Side-chain changes in a minibinder against a C4-type zinc ribbon domain-containing protein

An arginine projecting from a helix, beside a stretch of small nonpolar side chains, marked the site studied on the target, a C4-type zinc ribbon domain-containing protein from Lentisphaerota. The binder was a helical miniprotein of 65 residues. All structures and all effects on binding were computed predictions, and none was measured in the laboratory.

Target sequence: MRDLLTALLELQELEIVLEESQIVHGDATAQVAVALTARIGRLRAGVSTQDLRRFDALRRSGPAVVRERGGTCGGCHLNVTRGDLNRMRRCEVDWVCPNCGRYLFLSEPRPSAVE

Starting binder sequence: SQERKRRFKIMLQVGYEEAVAKLKSEKLKREFAREFNALMDEANSYVKSDEEIFQELLKILNKFA

Here is the predicted structure of the unmutated complex.
Amino acid sequence: MRDLLTALLELQELEIVLEESQIVHGDATAQVAVALTARIGRLRAGVSTQDLRRFDALRRSGPAVVRERGGTCGGCHLNVTRGDLNRMRRCEVDWVCPNCGRYLFLSEPRPSAVE
Amino acid sequence: SQERKRRFKIMLQVGYEEAVAKLKSEKLKREFAREFNALMDEANSYVKSDEEIFQELLKILNKFA
Repeated sequence: MRDLLTALLELQELEIVLEESQIVHGDATAQVAVALTARIGRLRAGVSTQDLRRFDALRRSGPAVVRERGGTCGGCHLNVTRGDLNRMRRCEVDWVCPNCGRYLFLSEPRPSAVE
Repeated sequence: SQERKRRFKIMLQVGYEEAVAKLKSEKLKREFAREFNALMDEANSYVKSDEEIFQELLKILNKFA
């Protein structure tokens, strides 16, 4: 699950970079736009069709992948219960916000202070 | 904005990485890397505009094409 979320985060970032470069720099970015499109294509080739459909659907209205911070979804800004987060960390359910449906990149848990 | 500046640097980095991957010679890769690192130092100084930095990238990309 973490590898998928890492790939989708990069894919999202590169799509935003490509969109922004074309708006801001226009045709001047053509050579770099080819490079960005090639990288995006390779990332997409490594993601399942089902995950790409979900990703693309979410991207129509904003970010498809957001970070979890302190138990909060970075997309909808609602809390995700500790139980839901624990099930996601154990890979018992997909890393998806139960409130908004965005892919949710979980923060690393802090180590216990046992030492 | 800071987000636009960050995304601009990502654009430069991807342009470089895709181009360097096409080079067949390690000597050429090292020369290309040195020129790109110098460009990124310039970009991080914020002395030149993004457009000026982008035009320098295009010159470097064409040099090693």

In the starting model that arginine, target Arg39, formed salt bridges with Glu17 and Glu18 on the binder's first helix. Earlier in the same helix, Arg4, Arg6 and Arg7 faced target Glu13 and Glu20, while binder Ile10, Met11 and Val14 covered the largely nonpolar surface between the charged regions. The binder's third helix ran along the target from His25 to Val32. Each round altered the best design so far, the incumbent, and was judged against it.

Round 1 changed binder glutamate 18 to valine and phenylalanine 54 to leucine. The glutamate had rested on target Ala35 and paired with Arg39 and Arg42, and the phenylalanine, on the third helix, had covered target Ala28, Thr29 and Val32. The pair was predicted to be severely damaging and was discarded. No reliable binding arrangement emerged, and the loss of either the charge or the ring could have been responsible.

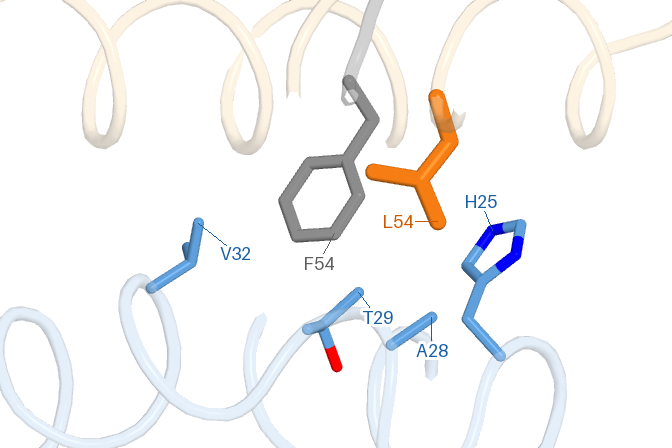
Binder phenylalanine 54 to leucine beside target His25, Ala28, Thr29 and Val32, with the old side chain gray, the new one orange and target residues blue. Only one of the repeated predictions is pictured each time, with dashes for its possible hydrogen bonds; some don't hold up in repeat predictions, and the text doesn't count them.

Round 2 changed alanine 33 to glutamate on the binder's second helix and glutamate 56 to lysine on its third. Neither residue had held a stable contact with the target. The variant was a better predicted binder and became the incumbent. The new side chains also stayed off the interface, so contacts did not explain the gain.

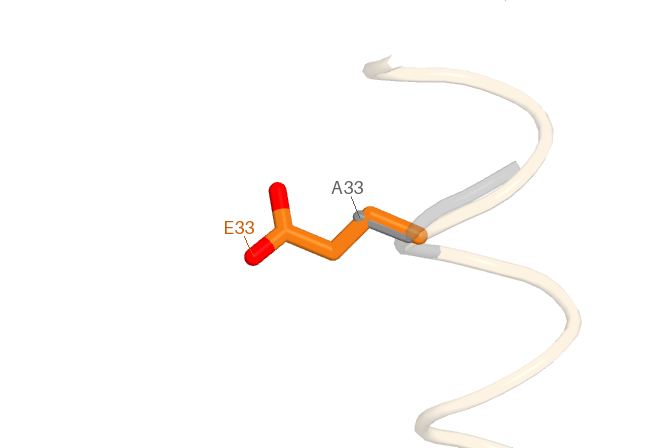
Binder alanine 33 to glutamate, with no target residue near enough to be shown.

In round 3, the change was asparagine 62 to aspartate, where the binder's third helix had grazed target Gln31. It was predicted to be neutral and was not kept. The aspartate met Gln31 just as lightly, suggesting that this edge could accommodate a negative charge.

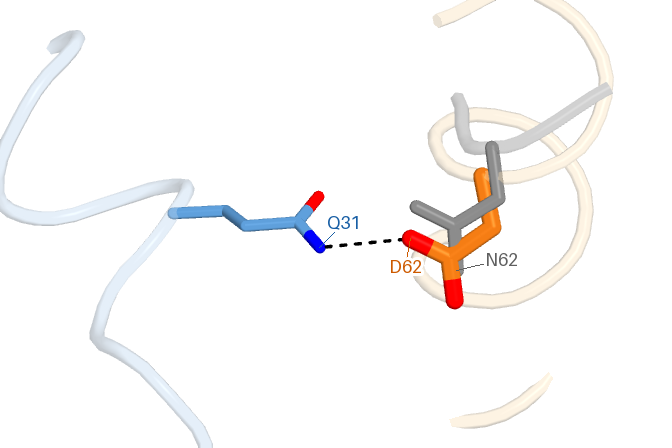
Binder asparagine 62 to aspartate beside target Gln31.

Round 4 combined binder phenylalanine 8 to lysine with phenylalanine 54 to tyrosine. The former had brushed target His25, and the latter had lain over target Ala28, Thr29 and Val32. This was a far poorer predicted binder, and the incumbent stood. The variant could not be placed confidently on the target, which left the effects of the added charge and the added hydroxyl unresolved.

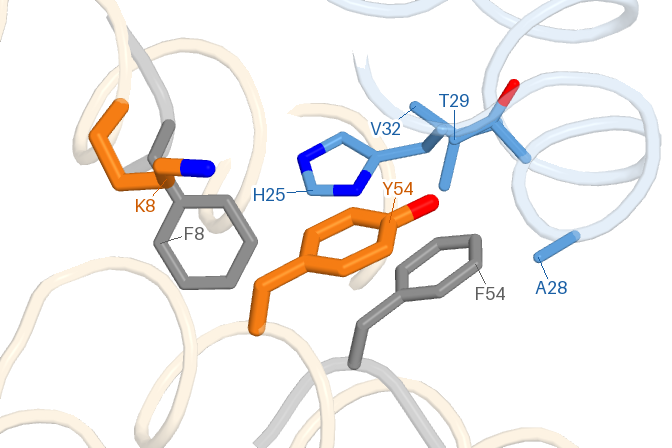
Binder phenylalanine 54 to tyrosine and phenylalanine 8 to lysine, with target His25, Ala28, Thr29 and Val32.

Round 5 changed binder arginine 4 to valine and isoleucine 10 to leucine. The arginine had formed a salt bridge with target Glu20, and the isoleucine had touched target Glu13 and Val17. The changes were predicted to be tolerated but were not carried forward. Binder Val4 made no lasting contact, while Leu10 met target Leu14 and Val17. The lost bridge may have been dispensable because binder Arg7 could also pair with target Glu20.

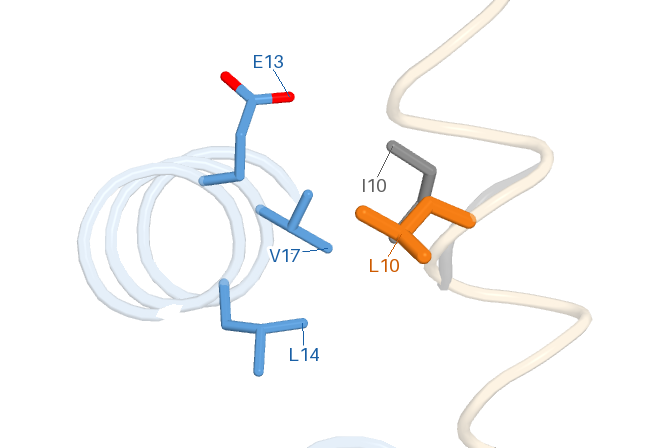
Binder isoleucine 10 to leucine among target Glu13, Leu14 and Val17.

Round 6 altered the binder's third helix, changing phenylalanine 54 to serine and leucine 61 to glutamine. The ring had covered target Ala28, Thr29 and Val32, and the leucine had leaned on target Gln31. Together they were predicted to be strongly deleterious and were dropped. The serine only skimmed target Val24 and Ala28, and the glutamine target Ala28 and Gln31. Contacts shifted elsewhere too, with binder Met11 reaching target Thr29 and binder Glu18 losing target Arg42. Replacing nonpolar bulk with polar groups probably changed how the binder sat.

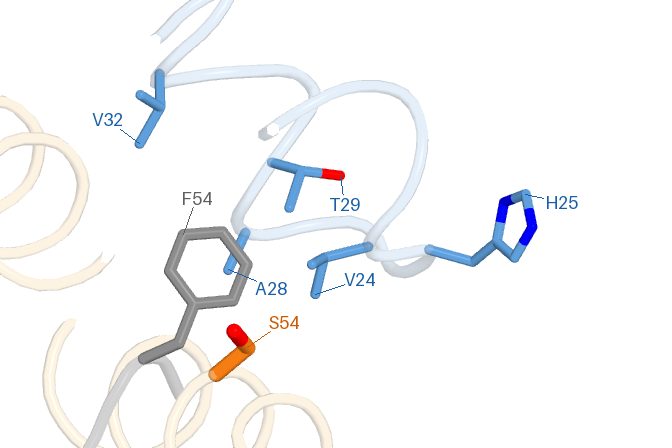
Binder phenylalanine 54 to serine, with target Val24, His25, Ala28, Thr29 and Val32.

Round 7 changed only binder leucine 61 to isoleucine, at the contact with target Gln31. The result was a much poorer predicted binder and was set aside. The isoleucine scarcely reached Gln31, binder Met11 lost target Val17, and binder Val14 gained target Arg39. Since these side chains are isomers, shape was the likely cause, as isoleucine branches closer to the backbone and fits a helix differently.

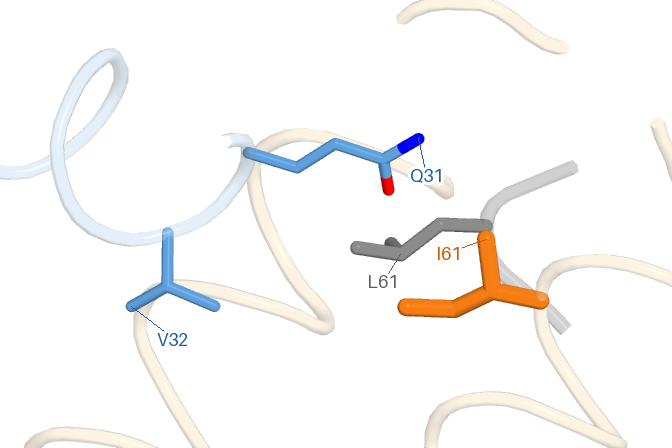
Binder leucine 61 to isoleucine beside target Gln31 and Val32.

In round 8, the binder received arginine 6 to glutamine and phenylalanine 8 to methionine. The arginine had paired with target Glu13, and the phenylalanine had lightly met target His25. The combination was predicted to be highly damaging and was not retained. Neither replacement kept a stable contact. The missing salt bridge was a plausible cause, although the lost ring may have contributed.

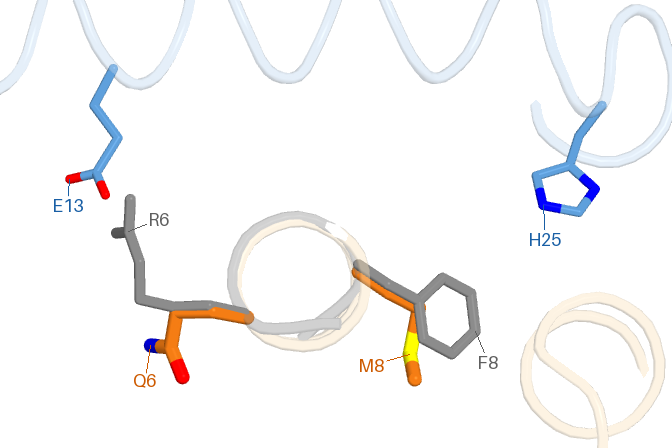
Binder arginine 6 to glutamine and phenylalanine 8 to methionine, with target Glu13 and His25.

Round 9 changed binder glutamate 18 to lysine and phenylalanine 54 to tyrosine. The glutamate had engaged target Ala35, Arg39 and Arg42, and the ring target Ala28, Thr29 and Val32. A far poorer predicted binder resulted, leaving the incumbent in place. No dependable complex was obtained. A lysine facing arginines would be expected to repel them, but its effect could not be separated from that of the tyrosine.

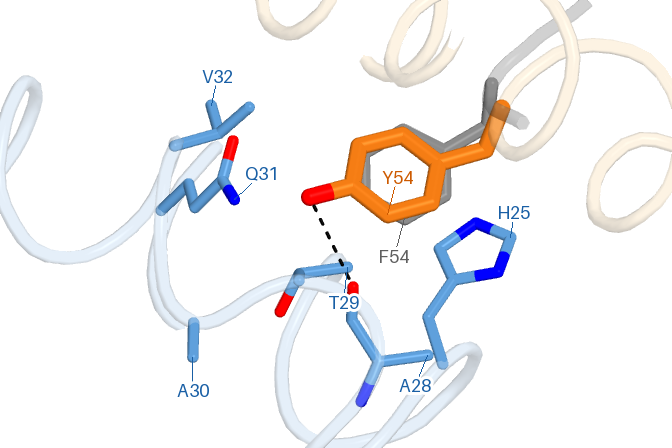
Binder phenylalanine 54 to tyrosine, with target His25 and Ala28 through Val32.

Round 10 paired binder valine 14 to isoleucine with glutamate 18 to arginine. The valine had sat against target Ala35 and Leu36, a helical turn from the glutamate's bridges to target Arg39 and Arg42. These changes were predicted to be severely deleterious and were rejected. The binder's position became uncertain, possibly through charge repulsion, crowding by the larger isoleucine, or both.

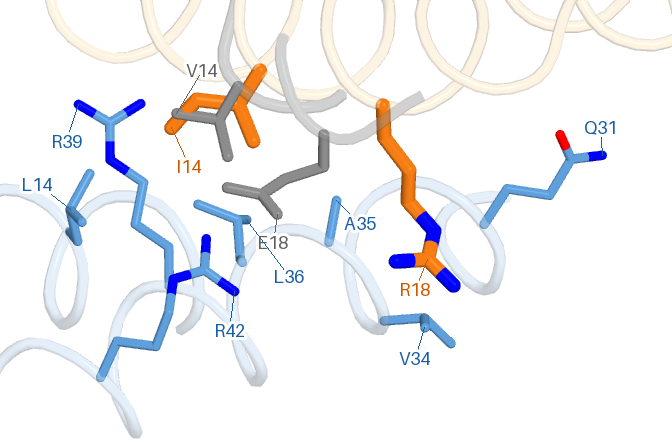
Binder glutamate 18 to arginine and valine 14 to isoleucine, with target residues including Ala35, Leu36, Arg39 and Arg42.

Round 11 changed binder arginine 6 to serine, at the salt bridge with target Glu13. This was predicted to be damaging, and the arginine was kept. The serine held no steady contact, although binder Val14 gained one with target Arg39. A long, positive side chain appeared useful here for reaching the target's glutamate.

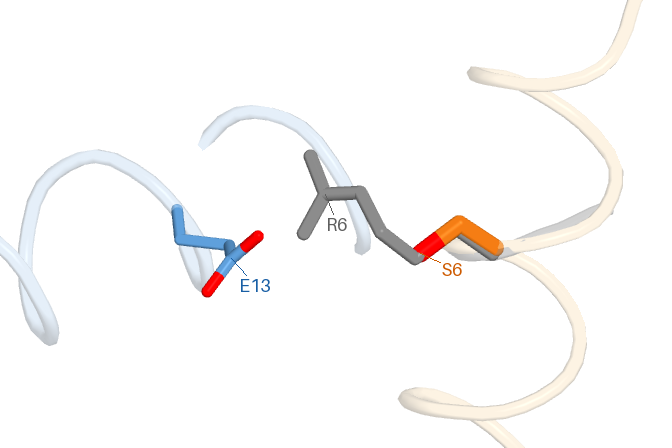
Binder arginine 6 to serine opposite target Glu13.

Round 12 changed binder glutamate 17 to valine, where the acid had paired with target Arg39. The variant was a far poorer predicted binder and was discarded. The valine did not engage the target, and neighboring binder Glu18 also lost its bridge to Arg39. Leaving that arginine without an acidic partner probably accounted for the cost.

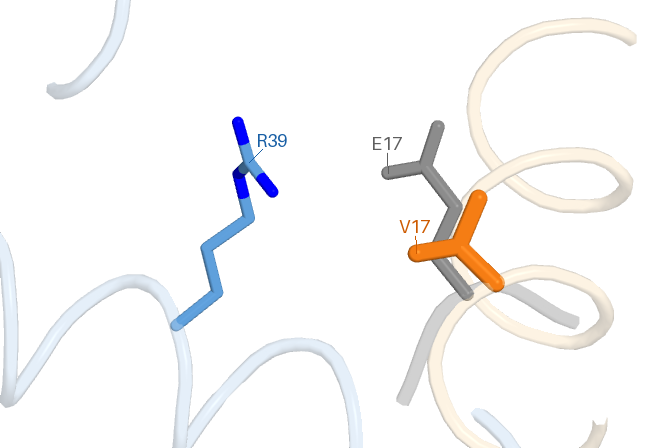
Binder glutamate 17 to valine opposite target Arg39.

In round 13, the changes were binder valine 14 to glutamate and leucine 61 to tyrosine. The valine had contacted target Ala35 and Leu36, and the leucine target Gln31. They were predicted to be strongly damaging and were not adopted. No convincing binding geometry remained. A charge against nonpolar surface and a bulky ring in the leucine's place were both possible causes.

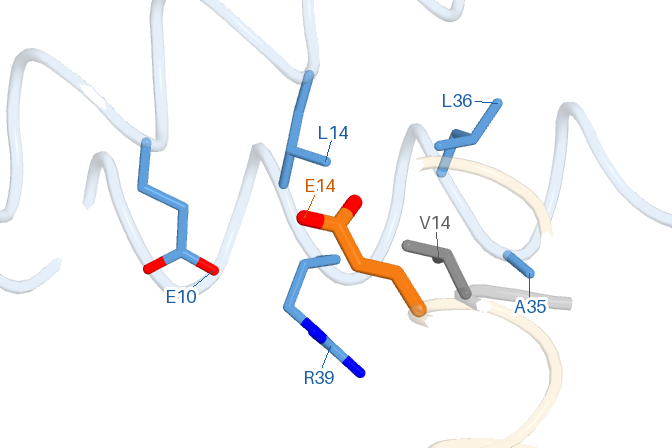
Binder valine 14 to glutamate, with the variant superimposed on the earlier design's pose, near target Glu10, Leu14, Ala35, Leu36 and Arg39.

Round 14 changed leucine 12 to methionine, at a position on the binder's first helix with no stable target contact. The change was predicted to be advantageous and entered the incumbent. The methionine likewise made no such contact, and binder Met11 lost one with target His25, so the interface offered no clear explanation.

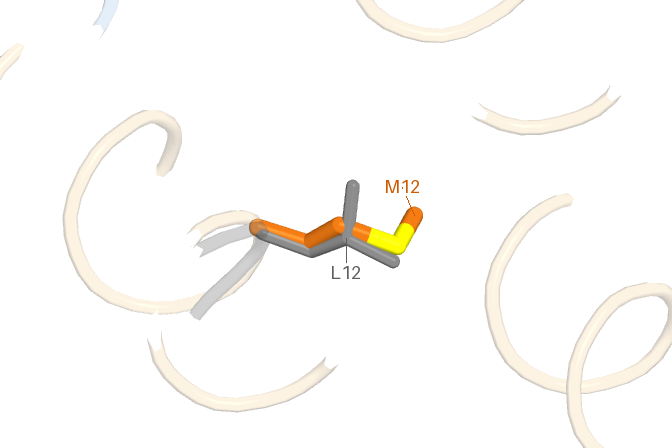
Binder leucine 12 to methionine, with no target residue within drawing distance.

Round 15 changed binder lysine 56 back to glutamate and leucine 57 to phenylalanine. The lysine had lain off the interface, and the leucine had grazed target Val32. The pair was predicted to be neutral, so the incumbent remained. The glutamate stayed clear and the ring only brushed Val32, while binder Phe8 and Met11 settled against target His25. Both altered positions seemed peripheral.

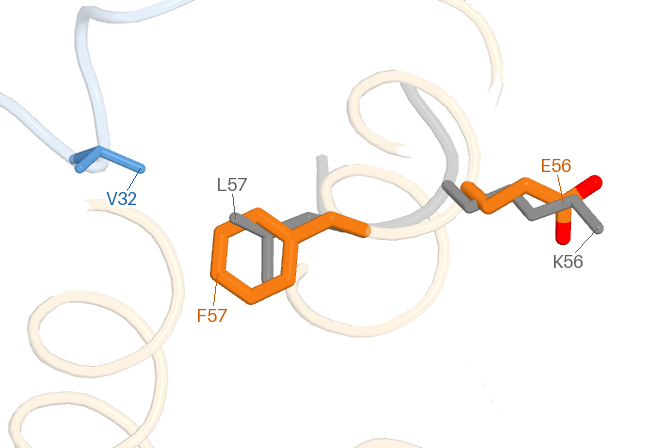
Binder leucine 57 to phenylalanine and lysine 56 to glutamate, with target Val32.

Round 16 combined binder isoleucine 10 to leucine with phenylalanine 54 to asparagine. The isoleucine had touched target Glu13 and Val17, and the ring by then lay on target His25, Ala28 and Thr29. The variant was a much poorer predicted binder and was dropped. The leucine kept the old contacts and added target Leu14, whereas the asparagine hardly reached the ring's former partners. Binder Glu3 also came close to the like-charged target Glu13. Because the leucine had been tolerated in round 5, loss of the ring was the likelier cause.

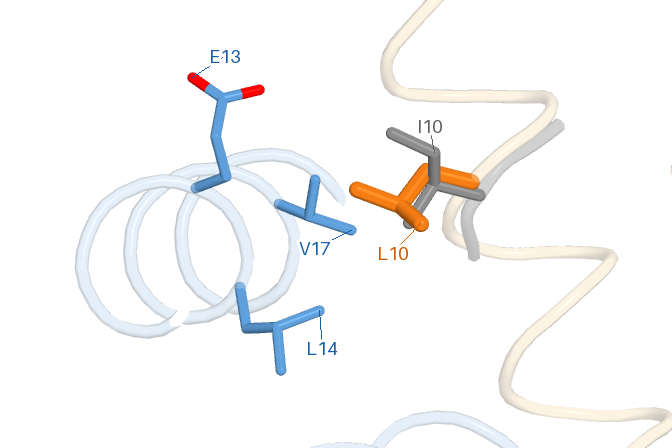
Binder isoleucine 10 to leucine beside target Glu13, Leu14 and Val17.

Round 17 changed binder glutamate 18 to valine alone, at its contacts with target Ala35, Arg39 and Arg42. This was predicted to be severely deleterious and was not kept. As in round 1, the binder could not be placed reliably, and this time a single change sufficed. The acid's pairing with the arginines probably helped fix the binder's orientation.

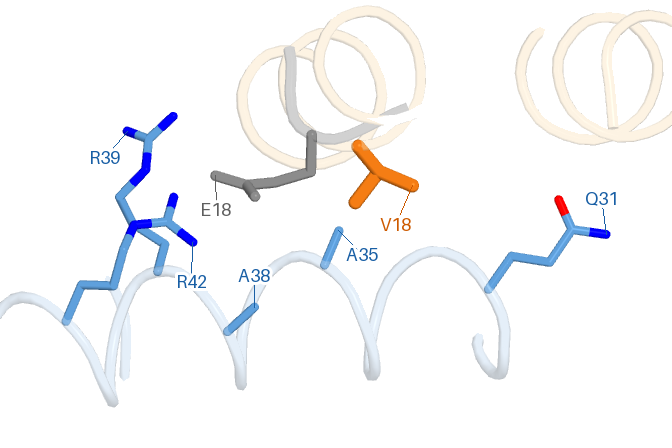
Binder glutamate 18 to valine, with the variant overlaid on the earlier design's pose, near target Gln31, Ala35, Ala38, Arg39 and Arg42.

Round 18 changed binder glutamate 17 to aspartate, at its bridge to target Arg39. The change was predicted to be tolerated, without displacing the incumbent. The aspartate preserved the bridge, although binder Glu18 lost its own to Arg39. Taken with round 12, this suggested that charge mattered more than length at position 17.

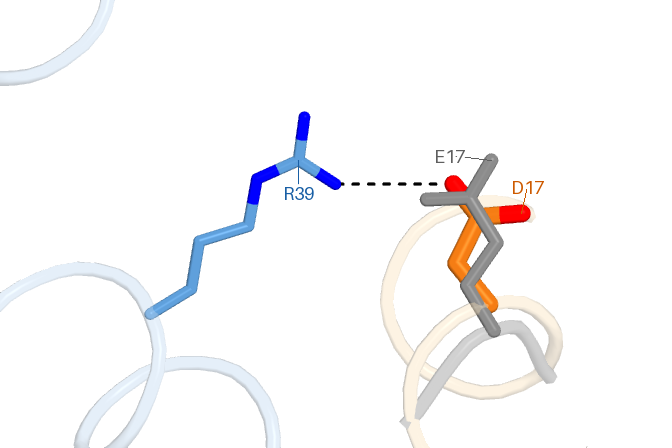
Binder glutamate 17 to aspartate opposite target Arg39.

Round 19 changed binder glycine 15 to alanine and asparagine 62 to aspartate. The glycine had grazed target Ala35, and the asparagine in this incumbent had formed a hydrogen bond with target Gln31. The pair was predicted to be beneficial and was adopted. The alanine lightly met target Val32 and Ala35, and the aspartate only brushed Gln31. Binder Arg4 and Met11 lost their packing against target Glu20 and Ser21, respectively, so contacts did not readily explain the gain. The aspartate had been neutral on an earlier incumbent, which hinted that alanine helped, perhaps by steadying the helix.

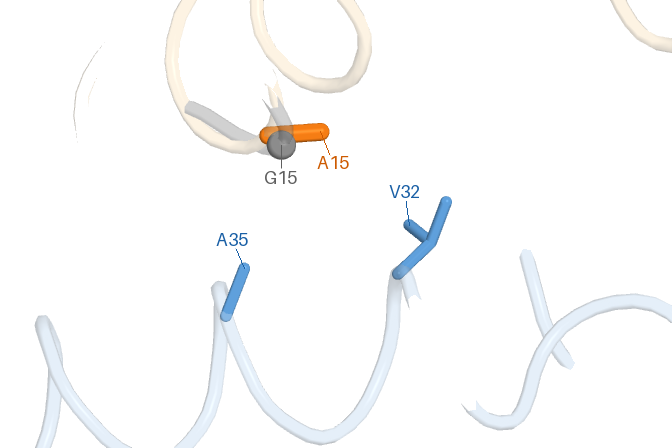
Binder glycine 15 to alanine beside target Val32 and Ala35.

The design from round 19 was the best overall and a far better predicted binder than the start, with a confidently modelled interface. It carried leucine 12 to methionine, glycine 15 to alanine, alanine 33 to glutamate, glutamate 56 to lysine and asparagine 62 to aspartate.

Final binder sequence: SQERKRRFKIMMQVAYEEAVAKLKSEKLKREFEREFNALMDEANSYVKSDEEIFQKLLKILDKFA

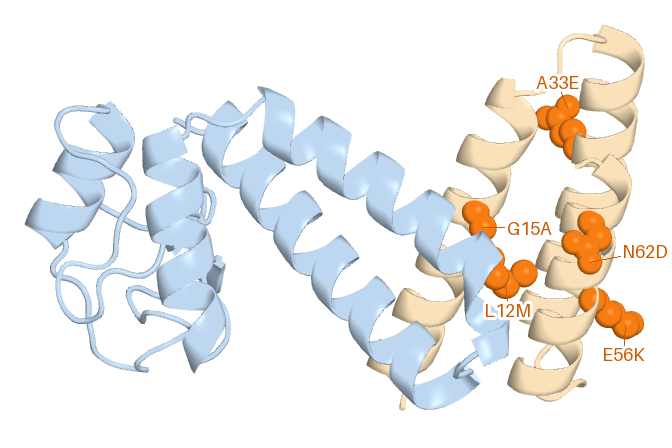
The final complex, with the target pale blue, the binder pale orange and side chains that differ from the start shown as orange spheres.

The predictions favored a binder whose first helix matched the target's charges at both ends. That meant Arg6 and Arg7 facing target Glu13 and Glu20, either acid at binder position 17 for target Arg39, and glutamate at position 18 for target Arg39 and Arg42. Between them, the best design kept nonpolar Ile10, Met11 and Val14 over target Val17, Val32 and Leu36, although none of these, nor Arg7, was tested alone. On the third helix it kept Glu51, also untested, hydrogen-bonded to target His25, and the predictions favored Leu61 against target Gln31 and Phe54 over target His25, Ala28 and Thr29. They disfavored removing the charge at binder positions 6, 17 or 18, even a conservative replacement of Leu61, and every variant lacking Phe54, though that ring was only ever changed alongside another residue. The predicted gains came from changes at the rim of the interface or away from it, with these central side chains left in place.